# Mutations in an antibody Fv modelled against a Tardiphaga DUF6894 protein

Target, a DUF6894 domain-containing protein from unclassified Tardiphaga (possibly one domain of it): MPLFYFHLVAARATVLDEDGIRLADREKALAYARDLMDELARSVKTTGSVIVVENDDDGEMFEVPPLGPSH

Starting antibody Fv: VH: QVHLVQSGAEVKKPGASVKVSCKASGYISSTSKLHWVRQAPGQRLEWMGWIRPHVGQTRYSQKFQDRVTITRDTSASTAYMELSSLRSEDTAVYYCALQRGPFIPDGSIIWGQGTMVTVSS VL: DIVMTQSPDSLAVSLGERATINCKSSQNLYSLFFEKSYLAWYQQKPGQPPKLLFYWASTRASGVPDRFSGSGSGTDFTLTISSLQAEDVAVYYCHQYYSSPWTFGGGTKVEIK

This is the structural model for those sequences.
């Protein structure tokens, strides 16, 4: 299973995911990133932040923005 | 709201193992970590490890990694901590604690009631 | 590991008087992203699990009386009880959740003088 990292990125700061999670594929990684962003949005403002998903196996990276301002 | 209910008190002899359960009532998100923390009488709290209940990934304290195993049963919404090769200094109250996501602790750290484990000769 | 040092170890305070508990971390707990420090305070009474009082150093958990306050940032943190009540007799712990392993202060036992 690939190892995926889920970093929080904003204009001035980054929170690096030091542990990562082994997930079957990109689809599972996107679902996890969405869940993580949903959890953050319930607790803090996420405007201007994205989750950067890094696949450690091949170095691919992609961004997952907030889904929108719903509470 | 999530509540954590732990198994009952245990008395063990040195060299035995103990397996403490922690049952969650309510929704556990995929980003959650369940921690195990112990407290010997009169001592500070001491972290033992965590599990991500959704995927079964674990991380252990270096102190305990050779003797602790954390597992889960997703169908029962229950996590387990097993400590082997027990010694008298393992006498403590063992807690599970649920962290909702890695970033925000408000309402996101919920503690079980604790399980007293007594190790005596 | 991040070392958490509490002072004092014990504190005897008259009812209605102020109690002050200090906690120092060996590393900076401040997050530039969240603009807050990864520090929590707990109250623990005998035979009970820890009860969360504050997180982010100064954010009050639900149901915590106004007489409690948390302050500080970075490496130096304070828990204050402005007017001690009988039900506040407990041991208080600080907790860093910046990184694994979680580490806790040694505790401060608060008693009525």
């Amino acid at each position: 299973m690939p190892l995926f990292y889920f970093h929080l990125v904003a204009a001035r700061a980054t929170v690096l995911d030091e542990d990562g999670i082994r997930l079957a594929d990109r689809e599972k990684a996107l679902a996890y990133a969405r869940d993580l962003m949903d959890e953050l949005a319930r607790s803090v403002k996420t405007t201007g932040s994205v989750i950067v998903v890094e696949n450690d196996d091949d170095g691919e990276m992609f961004e997952v923005p907030p889904l929108g301002p719903s509470h | 709201q999530v509540h954590l209910v732990q198994s009952g008190a245990e008395v063990k002899k040195p060299g035995a193992s103990v397996k403490v359960s922690c049952k969650a009532s309510g929704y556990i998100s995929s980003t959650s970590k369940l921690h195990w923390v112990r407290q010997a009488p009169g001592q500070r709290l001491e972290w033992m490890g965590w599990i991500r209940p959704h995927v079964g990934q674990t991380r252990y304290s270096q102190k305990f990694q050779d003797r602790v195993t954390i597992t889960r049963d997703t169908s029962a919404s229950t996590a387990y901590m097993e400590l082997s090769s027990l010694r008298s200094e393992d006498t403590a109250v063992y807690y599970c604690a649920l962290q909702r996501g890695p970033f925000i602790p408000d309402g996101s750290i919920i503690w079980g009631q604790g399980t007293m484990v007594t190790v005596s000769s | 590991d991040i070392v958490m040092t509490q002072s004092p170890d014990s504190l005897a305070v008259s009812l209605g008087e102020r109690a002050t508990i200090n906690c120092k971390s060996s590393q900076n707990l401040y997050s530039l992203f969240f603009e807050k420090s990864y520090l929590a305070w707990y109250q623990q009474k005998p035979g009970q699990p820890p009860k969360l009082l504050f997180y982010w150093a100064s954010t009050r958990a639900s149901g915590v009386p106004d007489r409690f306050s948390g302050s500080g940032s970075g490496t130096d943190f304070t828990l204050t009880i402005s007017s001690l009540q009988a039900e506040d007799v407990a041991v208080y712990y600080c907790h860093q959740y910046y990184s694994s392993p979680w580490t806790f202060g040694g505790g401060t036992k608060v008693e009525i003088k």

The site comprised a helical face of the target (Y32, D35, L36, E39, L40, S43), neighboring strand and loop residues including L8, A13, V15 and V44, and a loop carrying D19, G20 and I21. In the starting model, heavy S30 and T31 in CDR-H1 lay against the helix, while heavy K33 and CDR-H2 met the D19 loop. Heavy F103 in CDR-H3 and light F33 and F34 in CDR-L1 covered the nonpolar surface around target L8.

Residues are numbered sequentially along each chain, not by an antibody scheme. All structures were computed, and every change in binding reflects how a structure prediction model rated the interface, not a measurement. Each variant was built on, and compared with, the best design so far.

## CDR-H2 and CDR-H1 at the target loop and helix

The first variant combined heavy S32A, R52I and I104L with light Y98K, and came out ahead in the prediction. In CDR-H2, I52 still rested on target I21 but gave up the arginine's hydrogen bond to target Y32, and nearby heavy Q57 gained a hydrogen bond to the target R22 backbone. The other three new side chains made no persistent contact. Isoleucine is a natural partner for I21, though no single mutation could be credited. All four were carried forward.

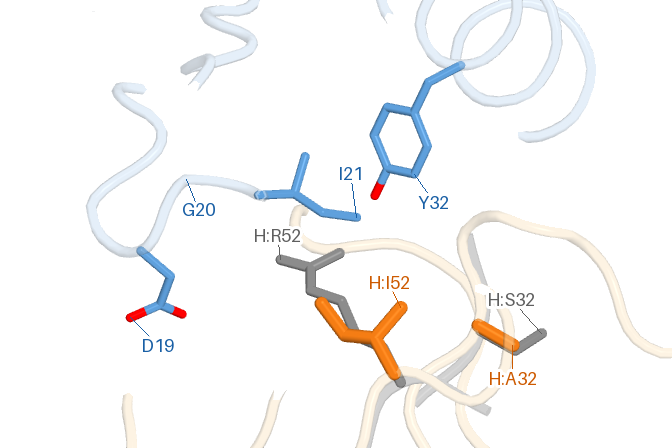
Heavy R52I and S32A with target D19, G20, I21 and Y32; old side chains are gray, new ones orange and target residues blue. Dashes in these pictures mark polar contacts in a single prediction; the text counts only contacts that most of the models share.

Heavy V55T, in CDR-H2, was predicted to be deleterious. Valine had packed against target I21, whereas threonine made no lasting contact, and heavy Q57 lost its hydrogen bond to the target G20 backbone. The two side chains are nearly the same shape, so placing a hydroxyl at a nonpolar contact was the likely cause.

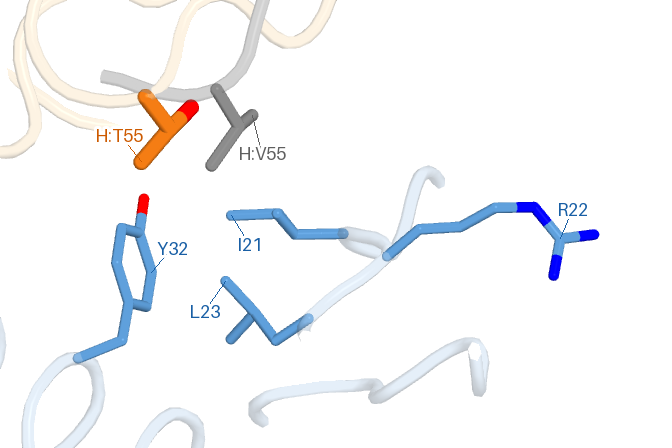
Heavy V55T with target I21, R22, L23 and Y32.

With heavy S30T, T31V and K33E and light P101R, computed binding went down sharply. T30 kept the hydrogen bond to target D35, V31 stayed on the helix, and light position 101 remained out of contact. The clearest loss was the salt bridge from heavy K33 to target D19. Putting an acid where a base had met that aspartate plausibly accounted for much of the decline.

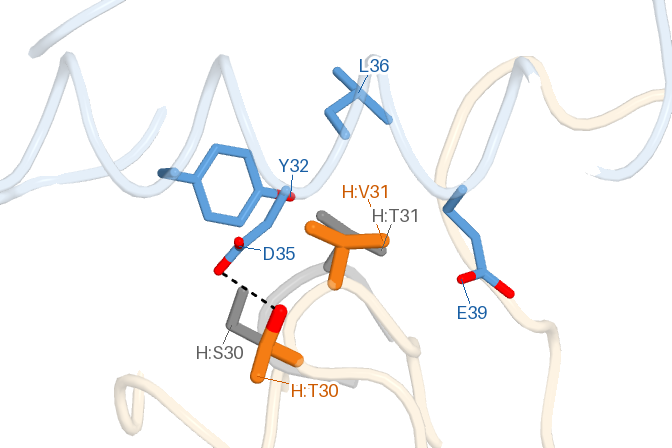
Heavy T31V and S30T with target Y32, D35, L36 and E39.

## CDR-H3, CDR-L1 and their neighbors

Heavy D106E with light F34M came out far behind in the prediction. Light F34 had spanned target L40 and V44, but methionine reached only V44, suggesting that a broad ring covered this patch better than a flexible chain. In CDR-H3, E106 lost the aspartate's marginal contact with target S43, and adjacent heavy P105 came off target L40.

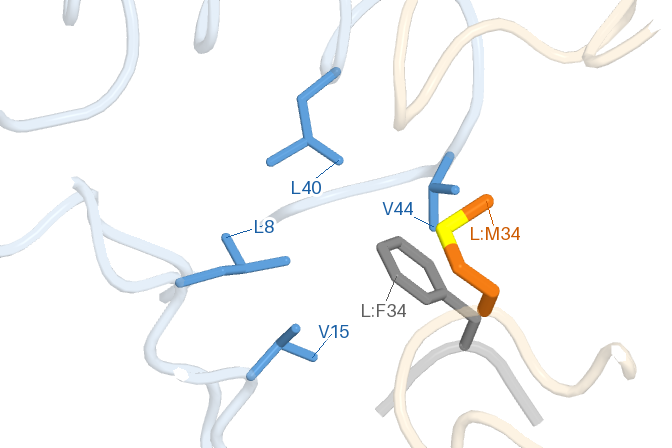
Light F34M with target L8, V15, L40 and V44.

Heavy D106N alone was computed to be favorable and was retained. Like the aspartate, asparagine only grazed target S43, but heavy F103 gained contact with target F6 and heavy L104 with target E39. Removing a negative charge near the acidic E39 may have helped the loop settle against the helix.

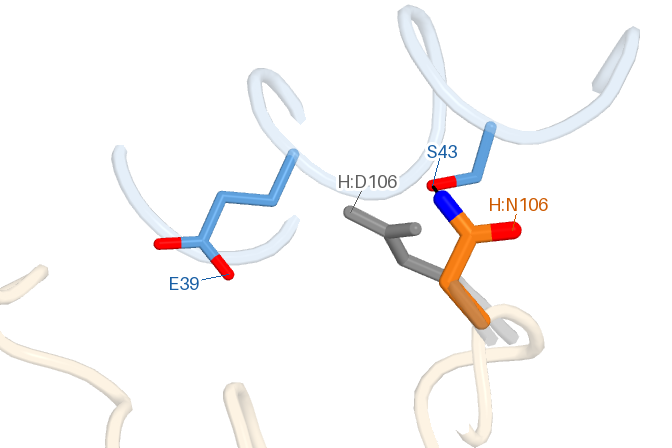
Heavy D106N with target E39 and S43.

Computed binding went down for heavy H54F, P102Q, N106T and G107D together. Q102 leaned more fully on target L36 than proline had, while F54, T106 and D107 held no stable contact. Heavy F103 left target F6 and heavy P105 left target V44. Replacing both a proline and a glycine could have reshaped CDR-H3, though the individual effects were not separated.

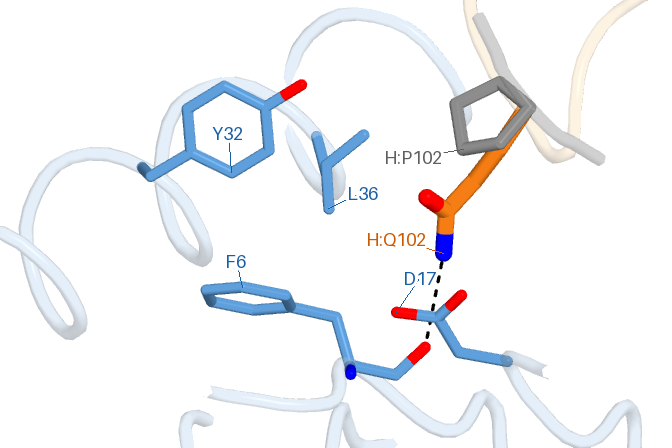
Heavy P102Q with target F6, D17, Y32 and L36.

The pair heavy W50K and R100E was predicted to be deleterious. In CDR-H2, K50 replaced the tryptophan's packing on target D19 with a salt bridge, and in CDR-H3, E100 ended the close approach of heavy R100 to the like-charged target R42. Both looked electrostatically attractive, yet heavy V55 lost target I21. The tryptophan's bulk may have mattered more than another positive charge beside heavy K33 and R59, or E100 may have been poorly suited to the acidic helix.

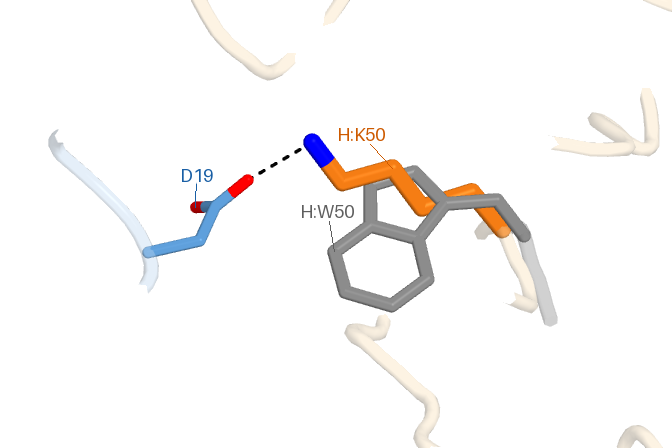
Heavy W50K with target D19.

A variant carrying heavy R59A, R100N and F103N with light S100I came out far behind in the prediction. The model could not place it reliably on the target, so its new contacts could not be interpreted. Beforehand, heavy R59 had formed a salt bridge with target D19, which light S100 also brushed, and heavy F103 had contacted target F6, L8, V15, D17 and L36. Losing a charged anchor and a central aromatic ring together was a plausible cause.

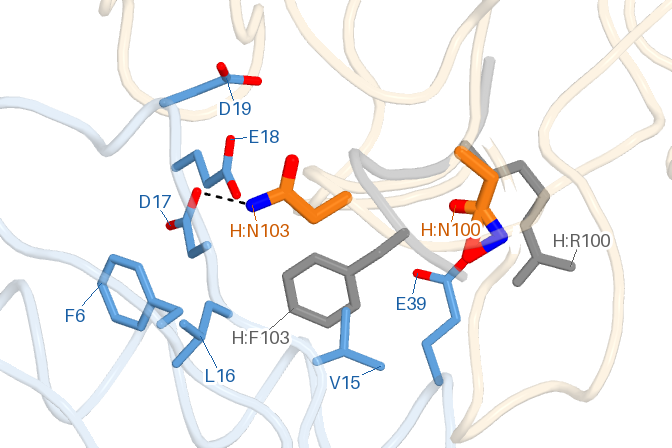
Heavy F103N and R100N with target F6, V15, L16, D17, E18, D19 and E39.

On its own, heavy P102Q was computed to be unfavorable. Proline had lightly touched target Y32 and L36, and glutamine added only glancing contacts with target D17 and E39. Meanwhile heavy V55 lost target I21, heavy Q57 lost its bond to the target G20 backbone, and heavy F103 shifted from target F6 to I51. The longer, more flexible residue appeared to disturb the fit well beyond its own position.

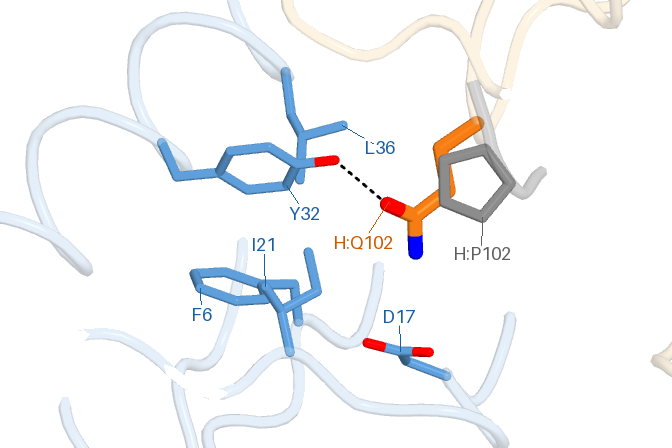
Heavy P102Q with target F6, D17, I21, Y32 and L36.

Computed binding went up with heavy N106G, which joined the best design so far. Glycine gave up even the faint contact with target S43. Heavy S29 gained packing on target E39 and light F33 on target V9, but other contacts were lost, including light F34 on target L40. The contacts did not clearly explain the gain; greater backbone freedom in CDR-H3 was one possibility.

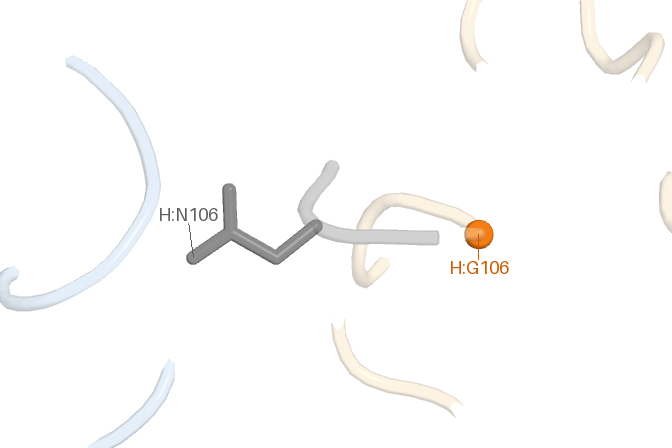
Heavy N106G, with the old binder laid onto the new pose and no target residue close enough to be drawn.

## The heavy-chain loops from the helix to I21

Heavy T31G, V55P, R100N and P105K were together predicted to be strongly deleterious. T31 had packed on target Y32, D35 and L36, whereas glycine hardly reached the helix, and neighboring heavy S30 lost its hydrogen bond to D35. In the best design so far, R100 formed a salt bridge with target E39 and a hydrogen bond with S43, and P105 lay on target S43 and V44; neither replacement kept these contacts. P55 still met target I21 and added L23, so the weakened hold on the helix seemed the likelier cause.

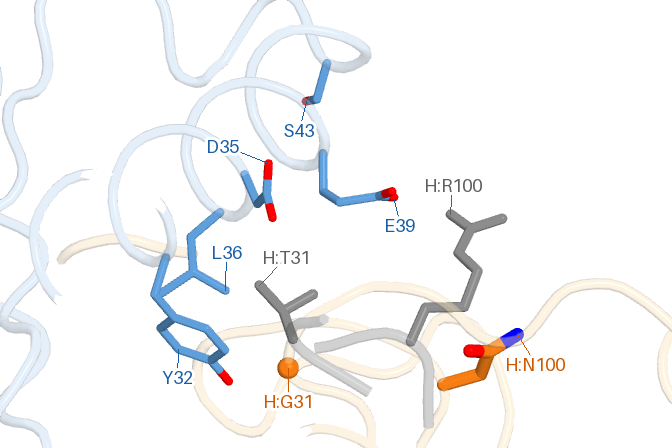
Heavy T31G and R100N with target Y32, D35, L36, E39 and S43.

Combining heavy K33R, I52R and V55T with light L32D sent computed binding down steeply. R33 preserved the salt bridge to target D19, and R52 packed on target I21 while hydrogen bonding to Y32 and the G20 backbone. However, T55 scarcely touched target I21, and light D32 largely lost the leucine's contact with target A13. The added hydrogen bonds apparently did not compensate for polar groups at these nonpolar contacts.

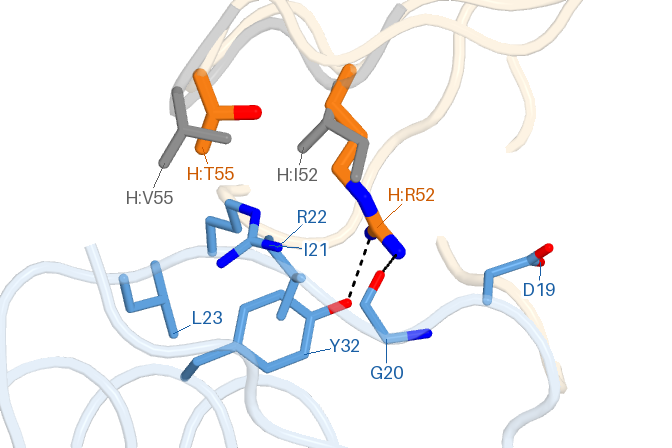
Heavy I52R and V55T with target D19, G20, I21, R22, L23 and Y32.

Heavy S30T with H54F was predicted to be neutral and was not retained. Threonine kept the hydroxyl, and with it the hydrogen bond to target D35. Position 54 in CDR-H2 had no consistent target contact with either ring, which fitted the lack of change.

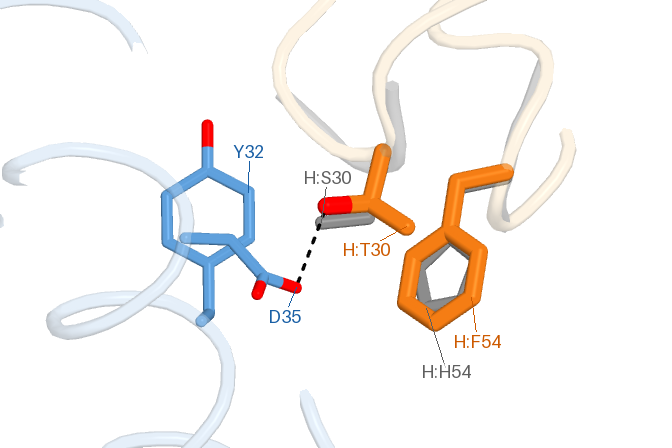
Heavy S30T and H54F with target Y32 and D35.

Paired instead with heavy P102Q, heavy S30T came out behind in the prediction. T30 again bonded to target D35, and Q102 kept the proline's packing on target L36 while adding a hydrogen bond to the F6 backbone. Yet heavy V55 lost target I21 and heavy Q57 lost its bond to target G20. These losses echoed the single P102Q variant and pointed to the glutamine.

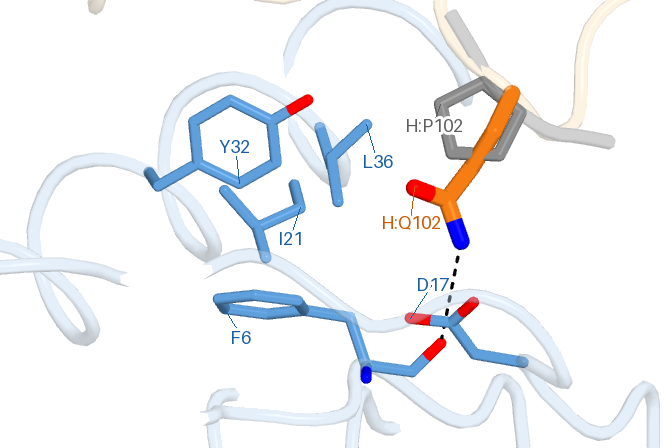
Heavy P102Q with target F6, D17, I21, Y32 and L36.

Heavy V55T with P102Q was computed to be highly unfavorable. Q102 traded packing on target L36 for a hydrogen bond to target D17, which heavy F103 no longer contacted, and T55 kept only a tenuous contact with target I21. Each mutation had been unfavorable alone in earlier backgrounds, and their costs may have accumulated.

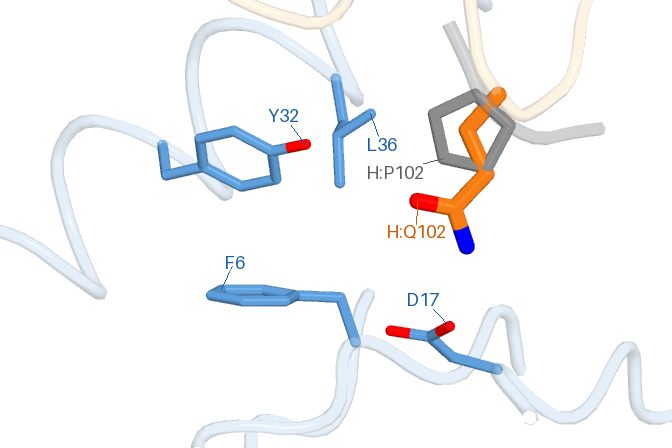
Heavy P102Q with target F6, D17, Y32 and L36.

## The light-chain loops and adjoining heavy-chain contacts

A large fall in computed binding followed heavy T31S and I52L with light S31D and L32N. Heavy L52 still packed on target I21, and light D31, like the serine, merely skimmed target V15. Heavy S31, lacking the threonine methyl, only grazed target Y32 and L36, and heavy S30 lost its bond to target D35. Light N32 drew away from target A13. Thinner nonpolar packing at both the helix and the strand was a reasonable explanation.

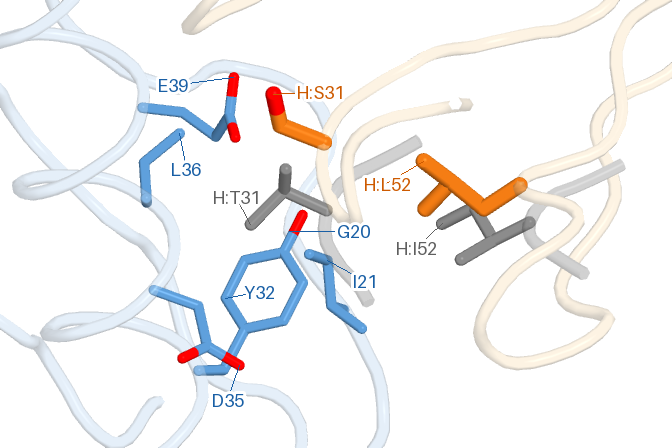
Heavy T31S and I52L with target G20, I21, Y32, D35, L36 and E39.

Heavy P102Q alone, now in the G106 background, was predicted to be deleterious. Glutamine packed on target L36 as proline did, but the contacts of heavy V55 with target I21 and heavy Q57 with target G20 again disappeared. The recurrence suggested that proline helped position the surrounding loops.

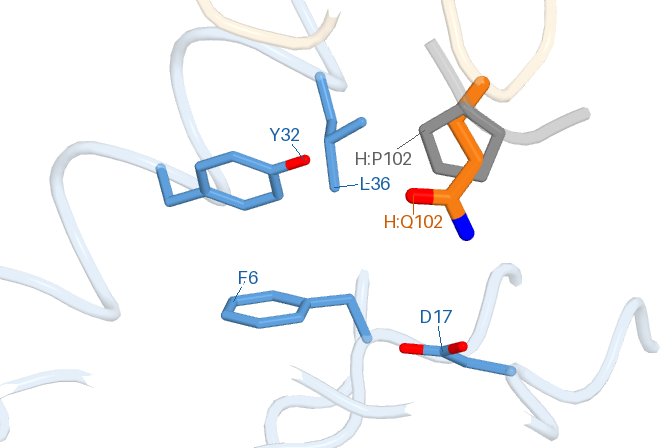
Heavy P102Q with target F6, D17, Y32 and L36.

Light K36E with light P101V came out ahead in the prediction, and both were kept. Neither position, in CDR-L1 and CDR-L3 respectively, held a steady target contact before or after. Adjacent light S100 gained a hydrogen bond to target D19, while heavy S29 lost one to target E39. Replacing the proline may have let CDR-L3 turn toward D19, but any effect appeared indirect and could not be assigned to one mutation.

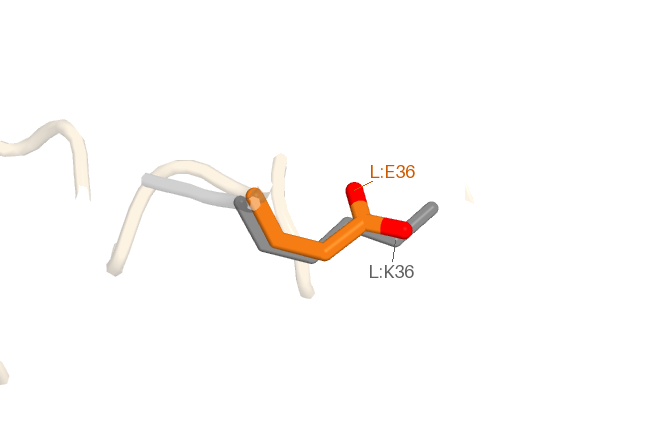
Light K36E, with no target residue close enough to be drawn.

## The interface as a whole

That variant was the best design overall, with a confidently predicted interface and computed binding far above the start. It carried heavy S32A, R52I, I104L and D106G, and light K36E, Y98K and P101V.

Final sequence: VH: QVHLVQSGAEVKKPGASVKVSCKASGYISSTAKLHWVRQAPGQRLEWMGWIIPHVGQTRYSQKFQDRVTITRDTSASTAYMELSSLRSEDTAVYYCALQRGPFLPGGSIIWGQGTMVTVSS VL: DIVMTQSPDSLAVSLGERATINCKSSQNLYSLFFEESYLAWYQQKPGQPPKLLFYWASTRASGVPDRFSGSGSGTDFTLTISSLQAEDVAVYYCHQYKSSVWTFGGGTKVEIK

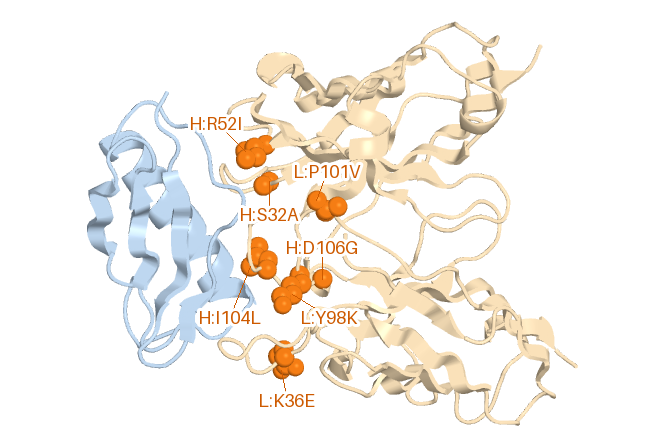
The whole final complex, with the target pale blue, the binder pale orange and side chains differing from the start as orange spheres.

At the target loop, the predictions favored surrounding D19 with basic heavy K33 and R59, bulky heavy W50 and the light S100 hydroxyl. Target I21 was best served by nonpolar heavy I52 and V55, with heavy Q57 bonding to the adjacent backbone. Along the helix, they favored a hydroxyl at heavy 30 for target D35, threonine at heavy 31 against target Y32 and L36, and heavy R100 opposite target E39. The surface spanning target L8, A13, V15, L40 and V44 suited aromatic heavy F103 and light F33 and F34, flanked by light L32 and heavy L104 and P105. Within CDR-H3, proline was preferred at 102 and glycine at 106.

The clearest mutations to avoid, each predicted to be deleterious alone, were heavy V55T and P102Q. Evidence from combined mutations also argued against an acid facing target D19, a smaller residue at heavy 31, a polar one at light 32, and loss of the aromatic rings. Overall, the predictions favored intact nonpolar packing and loop shape over new hydrogen bonds or salt bridges gained at their expense.